Target, a coenzyme PQQ synthesis protein from Actinomycetes (possibly one domain of it): MKIHSDRIAWQEIDGELVLLDLVSSSYLTTNQTGAFLAKLLQEEHTRDELASALVAEYEIDEAQAGADTDSFLSALSELDLLES

Starting antibody Fv: VH: EVQLVESGGGLVQPGGSLRLSCAASGFTFSRYSMNWVRQAPGKGLEWVGEIEVIDDSITTHYAESVKGRFTISRDDSKNSLYLQMNSLKTEDTAVYYCARDPYRYVGDLLQFDLNAPWGQGTTVTVSS VL: DIVMTQTPLSLSVTPGQPASISCKSSQSLRDSRGRTFLNWVLQKPGQSPQRLIYEISNRYSGVPDRFSGSGSGTDFTLKISRVEAEDVGVYYCMQDLRGYTFGQGTKLEIK

Predicted starting complex, target first:
């Protein structure tokens, strides 16, 4: 899984990661864990790799990391921003 | 191009009723919360109320000055927002604008539309 | 109830000079996710309101970079680095955390 790189411009504004959809002129922001996952998804990763990265970075349990990863991937899919 | 067009304004006597419409185009209307804002002659902007969309649920909220008299509704099949105004008072005389929220949540993502205009407004005059 | 208080209520500025508008909220405008719902809106003479700034400091599409927002806590500022004739109008700060609440407005005029 990977974010559509041909459609998205990446920018950091005031310490927050911003994804600009170049087609719609809308932008997307997210919380700290979402920003972390978005940076990883500049390259191909599996769902399990992403969840494991959250556990390692934020010291949250695996169930919570899995739920956060699934929620984030579902949101990207709804917005048509995932390559799969 | 996002467009909002208000209509239904006019002259009405105190105690009367009037229904305003806001026709929406250029976006997926059913996914966005909508607001009514008014401006009395020579005065500042005043919020009237909202119809909020959260996880397929629709709720309404109103300014205290209009609560019990005004009702906001929507018809997603017609891309239309409505404001039913009952028991009108002279203080309700204003230009009425509809506005779409510039953002919505999708999970933990916040999507902002960098082009979220207001409508042109429709004038309501409440006078004897 | 959130109250938004603007100062000054009127400004008269020579073209090319800076302008600054203060806004204070009676309560925090931060949500549970840490975002601050403070906005700036401009209404030019005879026009509908137009959005300028969201989340304290971020410009909407088409807003010139001479407009900048700042603030922390409950104190916020809109600055125009060099005022132009097209900037005349009434500037409102606005919260959209719970409904909308507008400040009283600041009328900007050219000297």
């Amino acid at each position: 899984m990977k974010i559509h790189s041909d459609r998205i411009a990446w920018q950091e504004i005031d310490g927050e990661l911003v994804l600009l959809d170049l087609v719609s002129s809308s932008y997307l922001t997210t919380n700290q864990t979402g920003a972390f996952l978005a940076k990883l998804l500049q390259e191909e990763h599996t769902r399990d790799e992403l969840a494991s990265a959250l556990v390692a970075e934020y010291e949250i349990d695996e169930a919570q990391a899995g739920a956060d990863t699934d929620s984030f991937l579902s949101a990207l899919s709804e917005l048509d921003l995932l390559e799969s | 191009e996002v467009q909002l067009v208000e209509s239904g304004g006019g002259l009405v006597q105190p105690g009367g009723s009037l229904r305003l419409s806001c026709a929406a185009s250029g976006f997926t209307f059913s996914r966005y919360s909508m607001n009514w804002v008014r401006q009395a002659p020579g005065k500042g902007l005043e919020w009237v109320g909202e119809i909020e969309v959260i996880d397929d649920s629709i709720t309404t909220h109103y300014a205290e000055s209009v609560k019990g008299r005004f009702t906001i509704s929507r018809d997603d099949s017609k891309n239309s927002l409505y404001l039913q105004m009952n028991s009108l008072k002279t203080e309700d005389t204003a230009v009425y604008y509809c506005a779409r929220d510039p953002y919505r949540y999708v999970g933990d993502l916040l999507q902002f539309d960098l082009n979220a205009p207001w409508g042109q407004g429709t004038t309501v005059t409440v006078s004897s | 109830d959130i109250v938004m208080t603007q100062t000054p209520l009127s400004l008269s500025v020579t073209p090319g000079q800076p302008a600054s508008i203060s806004c204070k909220s009676s309560q925090s405008l931060r949500d549970s996710r840490g975002r601050t719902f403070l906005n700036w809106v401009l209404q030019k003479p005879g026009q509908s309101p137009q959005r300028l700034i969201y989340e304290i400091s971020n410009r909407y599409s088409g807003v010139p970079d001479r407009f900048s927002g700042s603030g922390s806590g409950t104190d916020f500022t809109l600055k125009i680095s060099r005022v132009e004739a097209e900037d005349v109008g009434v500037y409102y700060c606005m919260q959209d955390l719970r409904g909308y609440t507008f400040g009283q407005g600041t009328k900007l005029e050219i000297k």

The site spanned a target strand around Tyr27, Leu28 and Thr29, the loop after it, and a helix carrying Phe72, Ala75, Glu78 and Leu79. The antibody met it mostly through CDR-H3. Binder residues are marked HC (heavy chain) or LC (light chain), unmarked residues belong to the target, and numbering runs sequentially along each chain. Every structure and outcome here reflects a computational prediction, with nothing measured at the bench.

Step 1, HC Phe112Gln, was predicted to be strongly beneficial and gave the new working design. The phenylalanine had lain against Tyr27 and shared a backbone hydrogen bond with it; glutamine kept only the bond. Elsewhere, HC Asp108 gained a hydrogen bond to Asn31, while LC Arg35 lost contact with Thr29. A polar side chain may have suited this spot beside the strand better than a ring.

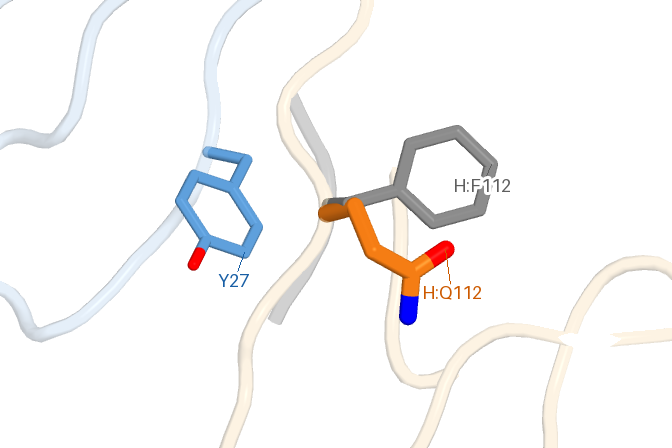
HC Phe112Gln beside Tyr27, with the old side chain in gray, the new one in orange and the target in blue. Only one of the repeated predictions is pictured each time, with dashes for its possible hydrogen bonds; the text goes by what most predictions agree on, which may be fewer bonds.

In step 2, HC Asp108Gly was predicted to be strongly deleterious and was dropped. Aspartate had hydrogen-bonded to Asn31 in the target loop, and with glycine the antibody could no longer be placed reliably. Losing that bond, loosening CDR-H3, or both could have been responsible.

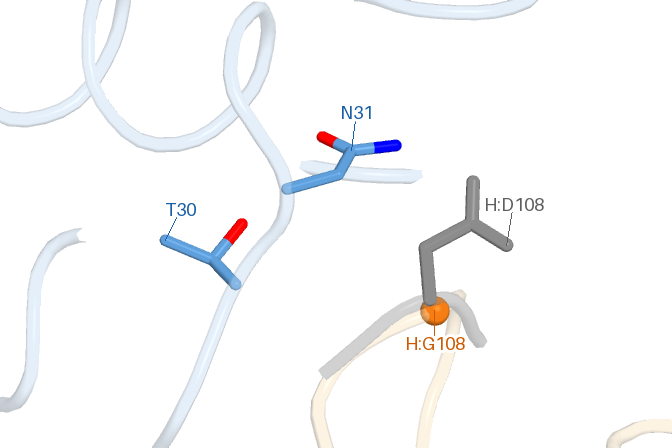
HC Asp108Gly near target Thr30 and Asn31.

Step 3 paired HC Asp108Thr with HC Leu109Gln, and the predicted effect was severely deleterious. The original residues had supplied the Asn31 bond and packing against Thr30, Phe72 and Ala75; the variant had no dependable structure on the target. A polar amide probably fitted that largely nonpolar patch poorly, but the two swaps could not be judged separately. Neither was kept.

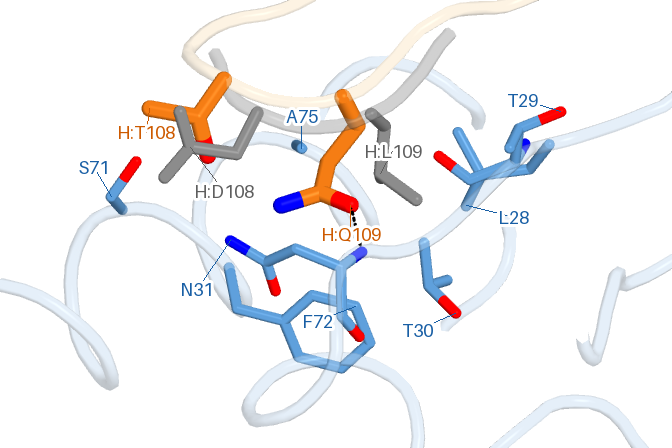
HC Asp108Thr and HC Leu109Gln among target residues including Thr30, Asn31, Phe72 and Ala75.

HC Gln111Asn, in step 4, was predicted to be highly deleterious and was set aside. In the working design, glutamine hydrogen-bonded to Ser26 and rested against Ser26 and Leu28. With asparagine the binding geometry became uncertain. The same amide on a side chain one carbon shorter may have been unable to reach Ser26.

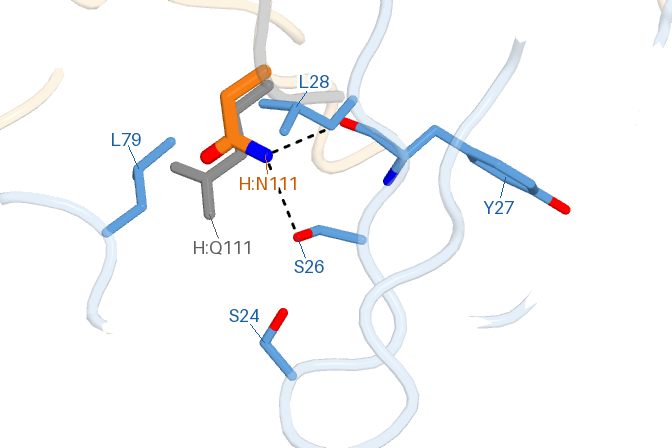
HC Gln111Asn by target Ser26, Tyr27 and Leu28.

Step 5 tried HC Arg104Trp, which came out as strongly deleterious in the prediction. Arginine had formed a salt bridge with Glu78 on the helix, and no convincing complex emerged with tryptophan. A bulky, uncharged ring presumably could not stand in for that charge pair, and the arginine stayed.

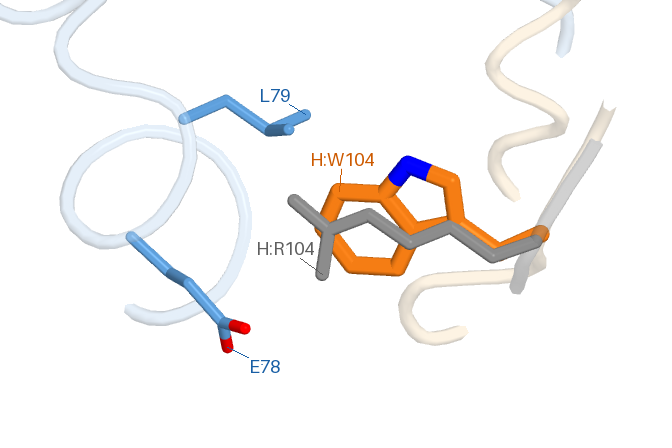
HC Arg104Trp, laid onto the earlier design's pose, with target Glu78 and Leu79.

The swap in step 6, HC Leu114Asp, was predicted to be deleterious and was not kept. Leucine had made a backbone hydrogen bond with Ser25 and nestled against Ser25 and Tyr27. Aspartate retained only the packing with Ser25. A short, charged side chain was likely a poor partner for the tyrosine ring, and the backbone pairing may have depended on that support.

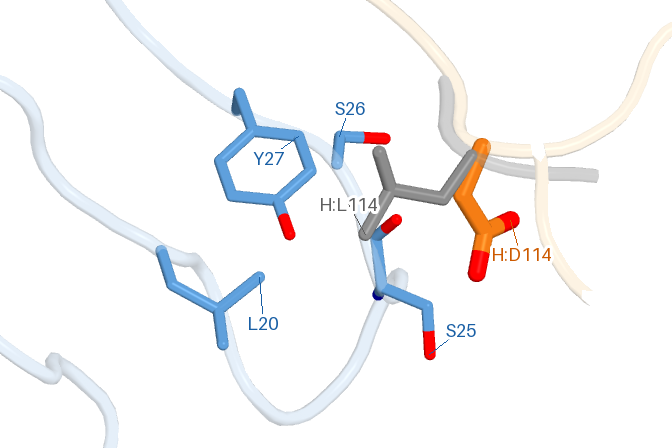
HC Leu114Asp with target Leu20, Ser25, Ser26 and Tyr27.

For step 7, HC Leu109Tyr, the prediction was deleterious. Tyrosine kept leucine's contacts with Thr30, Phe72 and Ala75 and added Leu28 and Asn31. However, HC Asp108 lost its bond to Asn31, and HC Gln111 traded Leu28 for Leu79. The larger ring seemed to gain its contacts at the expense of its neighbors. The working design was unchanged.

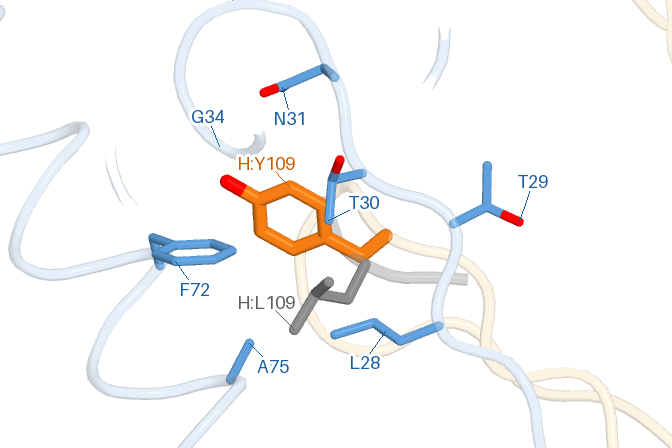
HC Leu109Tyr among target residues including Leu28, Thr30, Asn31, Phe72 and Ala75.

Step 8, HC Val106Gln, was predicted to be severely deleterious and was discarded. Valine had sat on the helix against Ala75, Glu78 and Leu79, whereas glutamine left the antibody's placement unresolved. This surface probably favored a compact, nonpolar side chain over a longer, polar one.

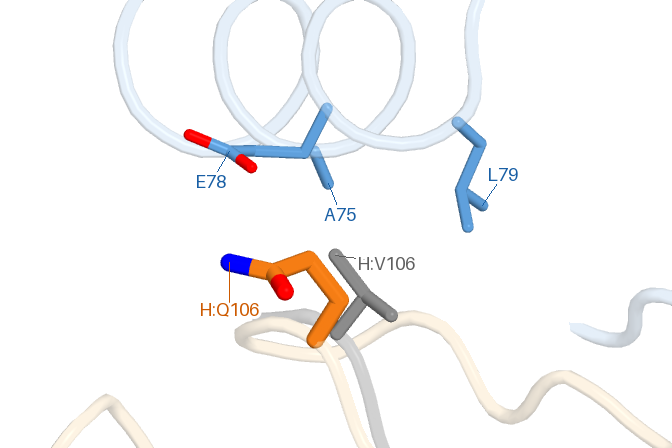
HC Val106Gln facing target Ala75, Glu78 and Leu79.

Step 9 combined HC Asp113Arg and HC Leu114Thr, a pair predicted to be deleterious. HC position 113 only grazed the target, at Ser25 and Ser26 before and at Ser24 and Ser26 after. HC Thr114 still touched Tyr27 but lost both the packing and the backbone bond with Ser25, and the bond from HC Asp108 to Asn31 also disappeared. The missing backbone bond echoed step 6, although either swap could have contributed. Both were dropped.

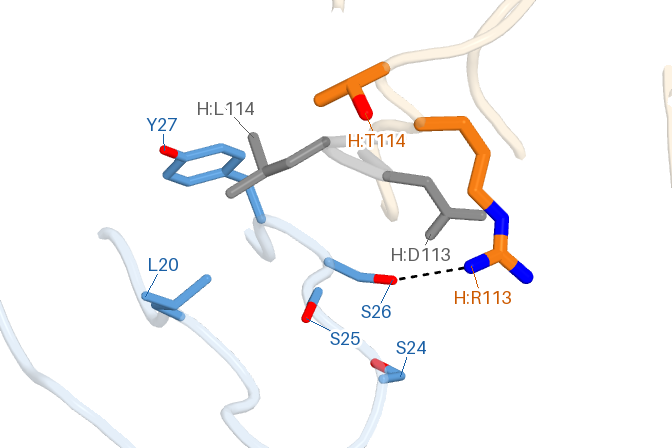
HC Asp113Arg and HC Leu114Thr along target Ser24, Ser25, Ser26 and Tyr27.

In step 10, HC Leu109Ile was predicted to be beneficial and entered the working design. Isoleucine gave up leucine's contact with Thr30, kept Phe72 and Ala75, and reached Leu28, Leu76 and Leu79. HC Asp108 also gained a backbone hydrogen bond to Thr30. Branching closer to the backbone apparently let a side chain of the same size settle into the hydrophobic patch between strand and helix.

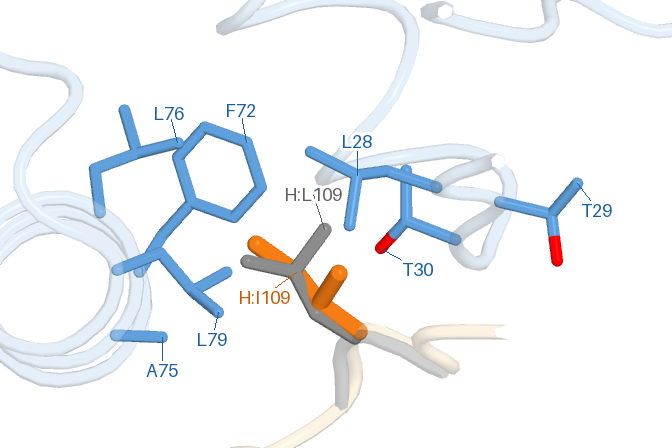
HC Leu109Ile among target residues including Leu28, Phe72, Ala75, Leu76 and Leu79.

HC Arg104Lys, step 11, was deleterious by prediction and was not carried forward. Lysine kept the positive charge but lost the salt bridge to Glu78 and merely brushed Leu79. HC Gln111 also lost its hydrogen bond to Ser26. Together with the tryptophan result, this suggested that the position depended on arginine's reach and guanidinium group as well as its charge.

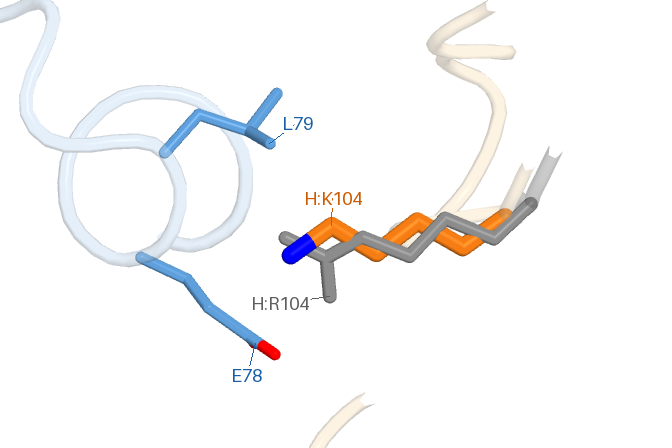
HC Arg104Lys near target Glu78 and Leu79.

Step 12 introduced HC Gln112Met, which was predicted to be deleterious. The backbone bond with Tyr27 persisted, HC Gln111 gained contact with Leu79, and hydrogen bonds appeared from HC Asp113 to Ser26 and from LC Arg35 to Thr29. These contacts did not explain the decline. Glutamine stayed, and its advantage over both methionine and phenylalanine hinted at a preference for polarity.

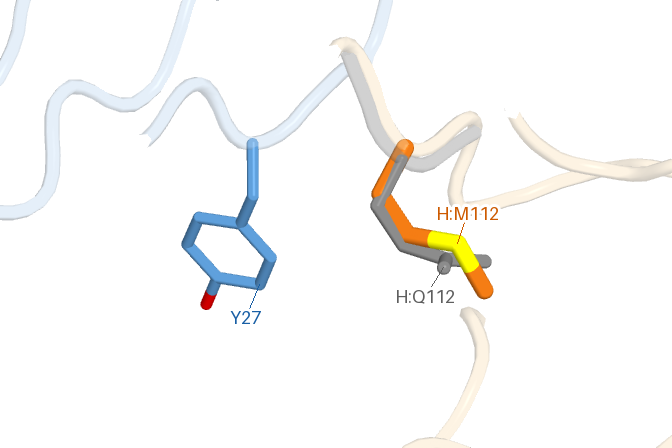
HC Gln112Met beside target Tyr27.

Together, HC Arg31Lys and HC Leu110Phe were predicted to be beneficial in step 13, and both joined the working design. In CDR-H1, lysine preserved the salt bridge to Glu78 without arginine's additional packing there. Phenylalanine held the same backbone bond with Thr29 as leucine had, and LC Arg35 regained its hydrogen bond to Thr29. That bond may have helped, but the gain could not be assigned to either swap.

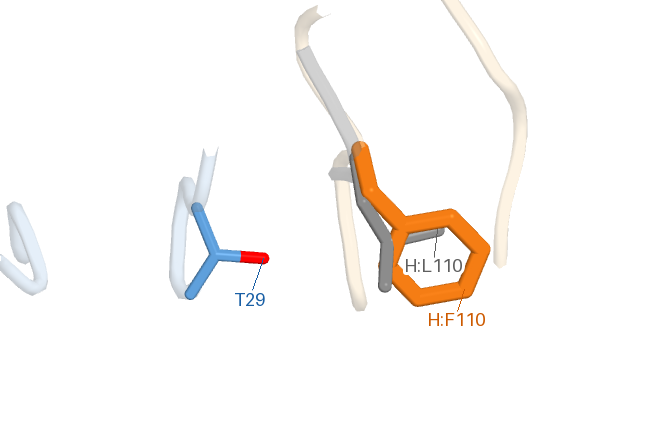
HC Leu110Phe beside target Thr29.

Step 14 made the swaps HC Val106Phe and LC Arg35Trp, with a strongly deleterious predicted result. Valine had fitted against Ala75, Glu78 and Leu79, and the CDR-L1 arginine had bonded to Thr29. The variant gave no trustworthy arrangement of the complex. Crowding at the helix and loss of the Thr29 bond were both plausible causes, and neither swap was retained.

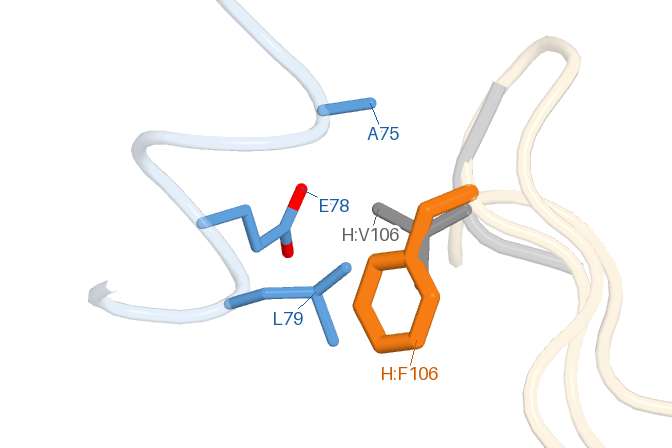
HC Val106Phe facing target Ala75, Glu78 and Leu79.

In step 15, HC Phe110Tyr with HC Gln111Leu was predicted to be highly deleterious and was set aside. Tyrosine maintained the backbone bond with Thr29. Leucine still lay against Ser26 and Leu28 but lacked glutamine's hydrogen bond to Ser26, which bonded to HC Asp113 instead. In light of step 4, losing the glutamine was a likely cause, though the added tyrosine hydroxyl could not be ruled out.

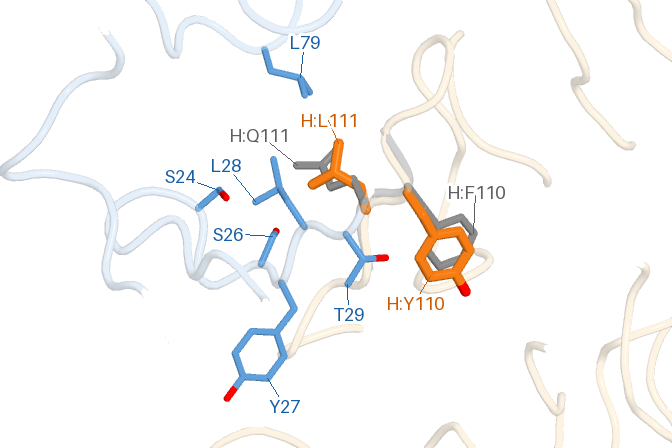
HC Phe110Tyr and HC Gln111Leu along target Ser26, Tyr27, Leu28 and Thr29.

The best design overall was the one from step 13, carrying HC Arg31Lys, HC Leu109Ile, HC Leu110Phe and HC Phe112Gln. As a set, these swaps were predicted to be strongly beneficial relative to the start, and the interface was modelled with confidence.

Final antibody Fv: VH: EVQLVESGGGLVQPGGSLRLSCAASGFTFSKYSMNWVRQAPGKGLEWVGEIEVIDDSITTHYAESVKGRFTISRDDSKNSLYLQMNSLKTEDTAVYYCARDPYRYVGDIFQQDLNAPWGQGTTVTVSS VL: DIVMTQTPLSLSVTPGQPASISCKSSQSLRDSRGRTFLNWVLQKPGQSPQRLIYEISNRYSGVPDRFSGSGSGTDFTLKISRVEAEDVGVYYCMQDLRGYTFGQGTKLEIK

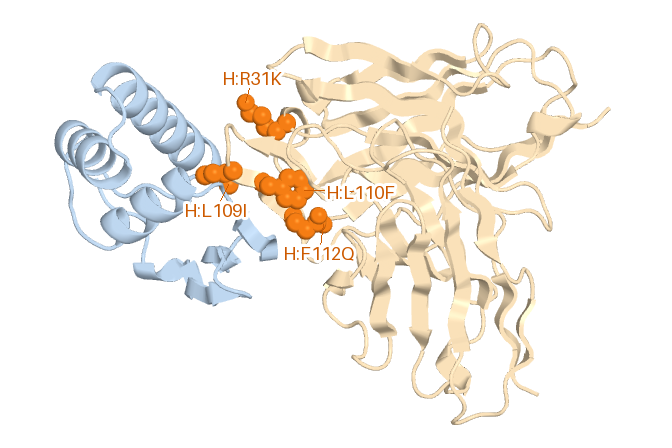
The whole final complex, with the target in pale blue, the binder in pale orange and the side chains that differ from the start as orange spheres.

The predictions favored a CDR-H3 that paired with the target strand while covering the neighboring helix. Along the strand, HC positions 110, 112 and 114 made backbone hydrogen bonds with Thr29, Tyr27 and Ser25. The preferred side chains were a polar glutamine at HC 112, leucine against Tyr27 at HC 114, and a glutamine long enough to bond to Ser26 at HC 111, with phenylalanine accommodated at HC 110. Nearby, HC Asp108 bonded to Asn31 and LC Arg35 to Thr29.

On the helix side, the predictions favored compact, branched hydrophobic residues, valine at HC 106 and isoleucine at HC 109. Glu78 took two positive partners, arginine at HC 104 and lysine or arginine at HC 31. The changes to avoid, on this evidence, were replacing HC Arg104 even with lysine, shortening HC Gln111, stripping the side chain from HC 108, making HC 112 hydrophobic or HC 114 acidic, and placing glutamine at HC 106 or tyrosine at HC 109. Added contacts alone did not ensure a better prediction.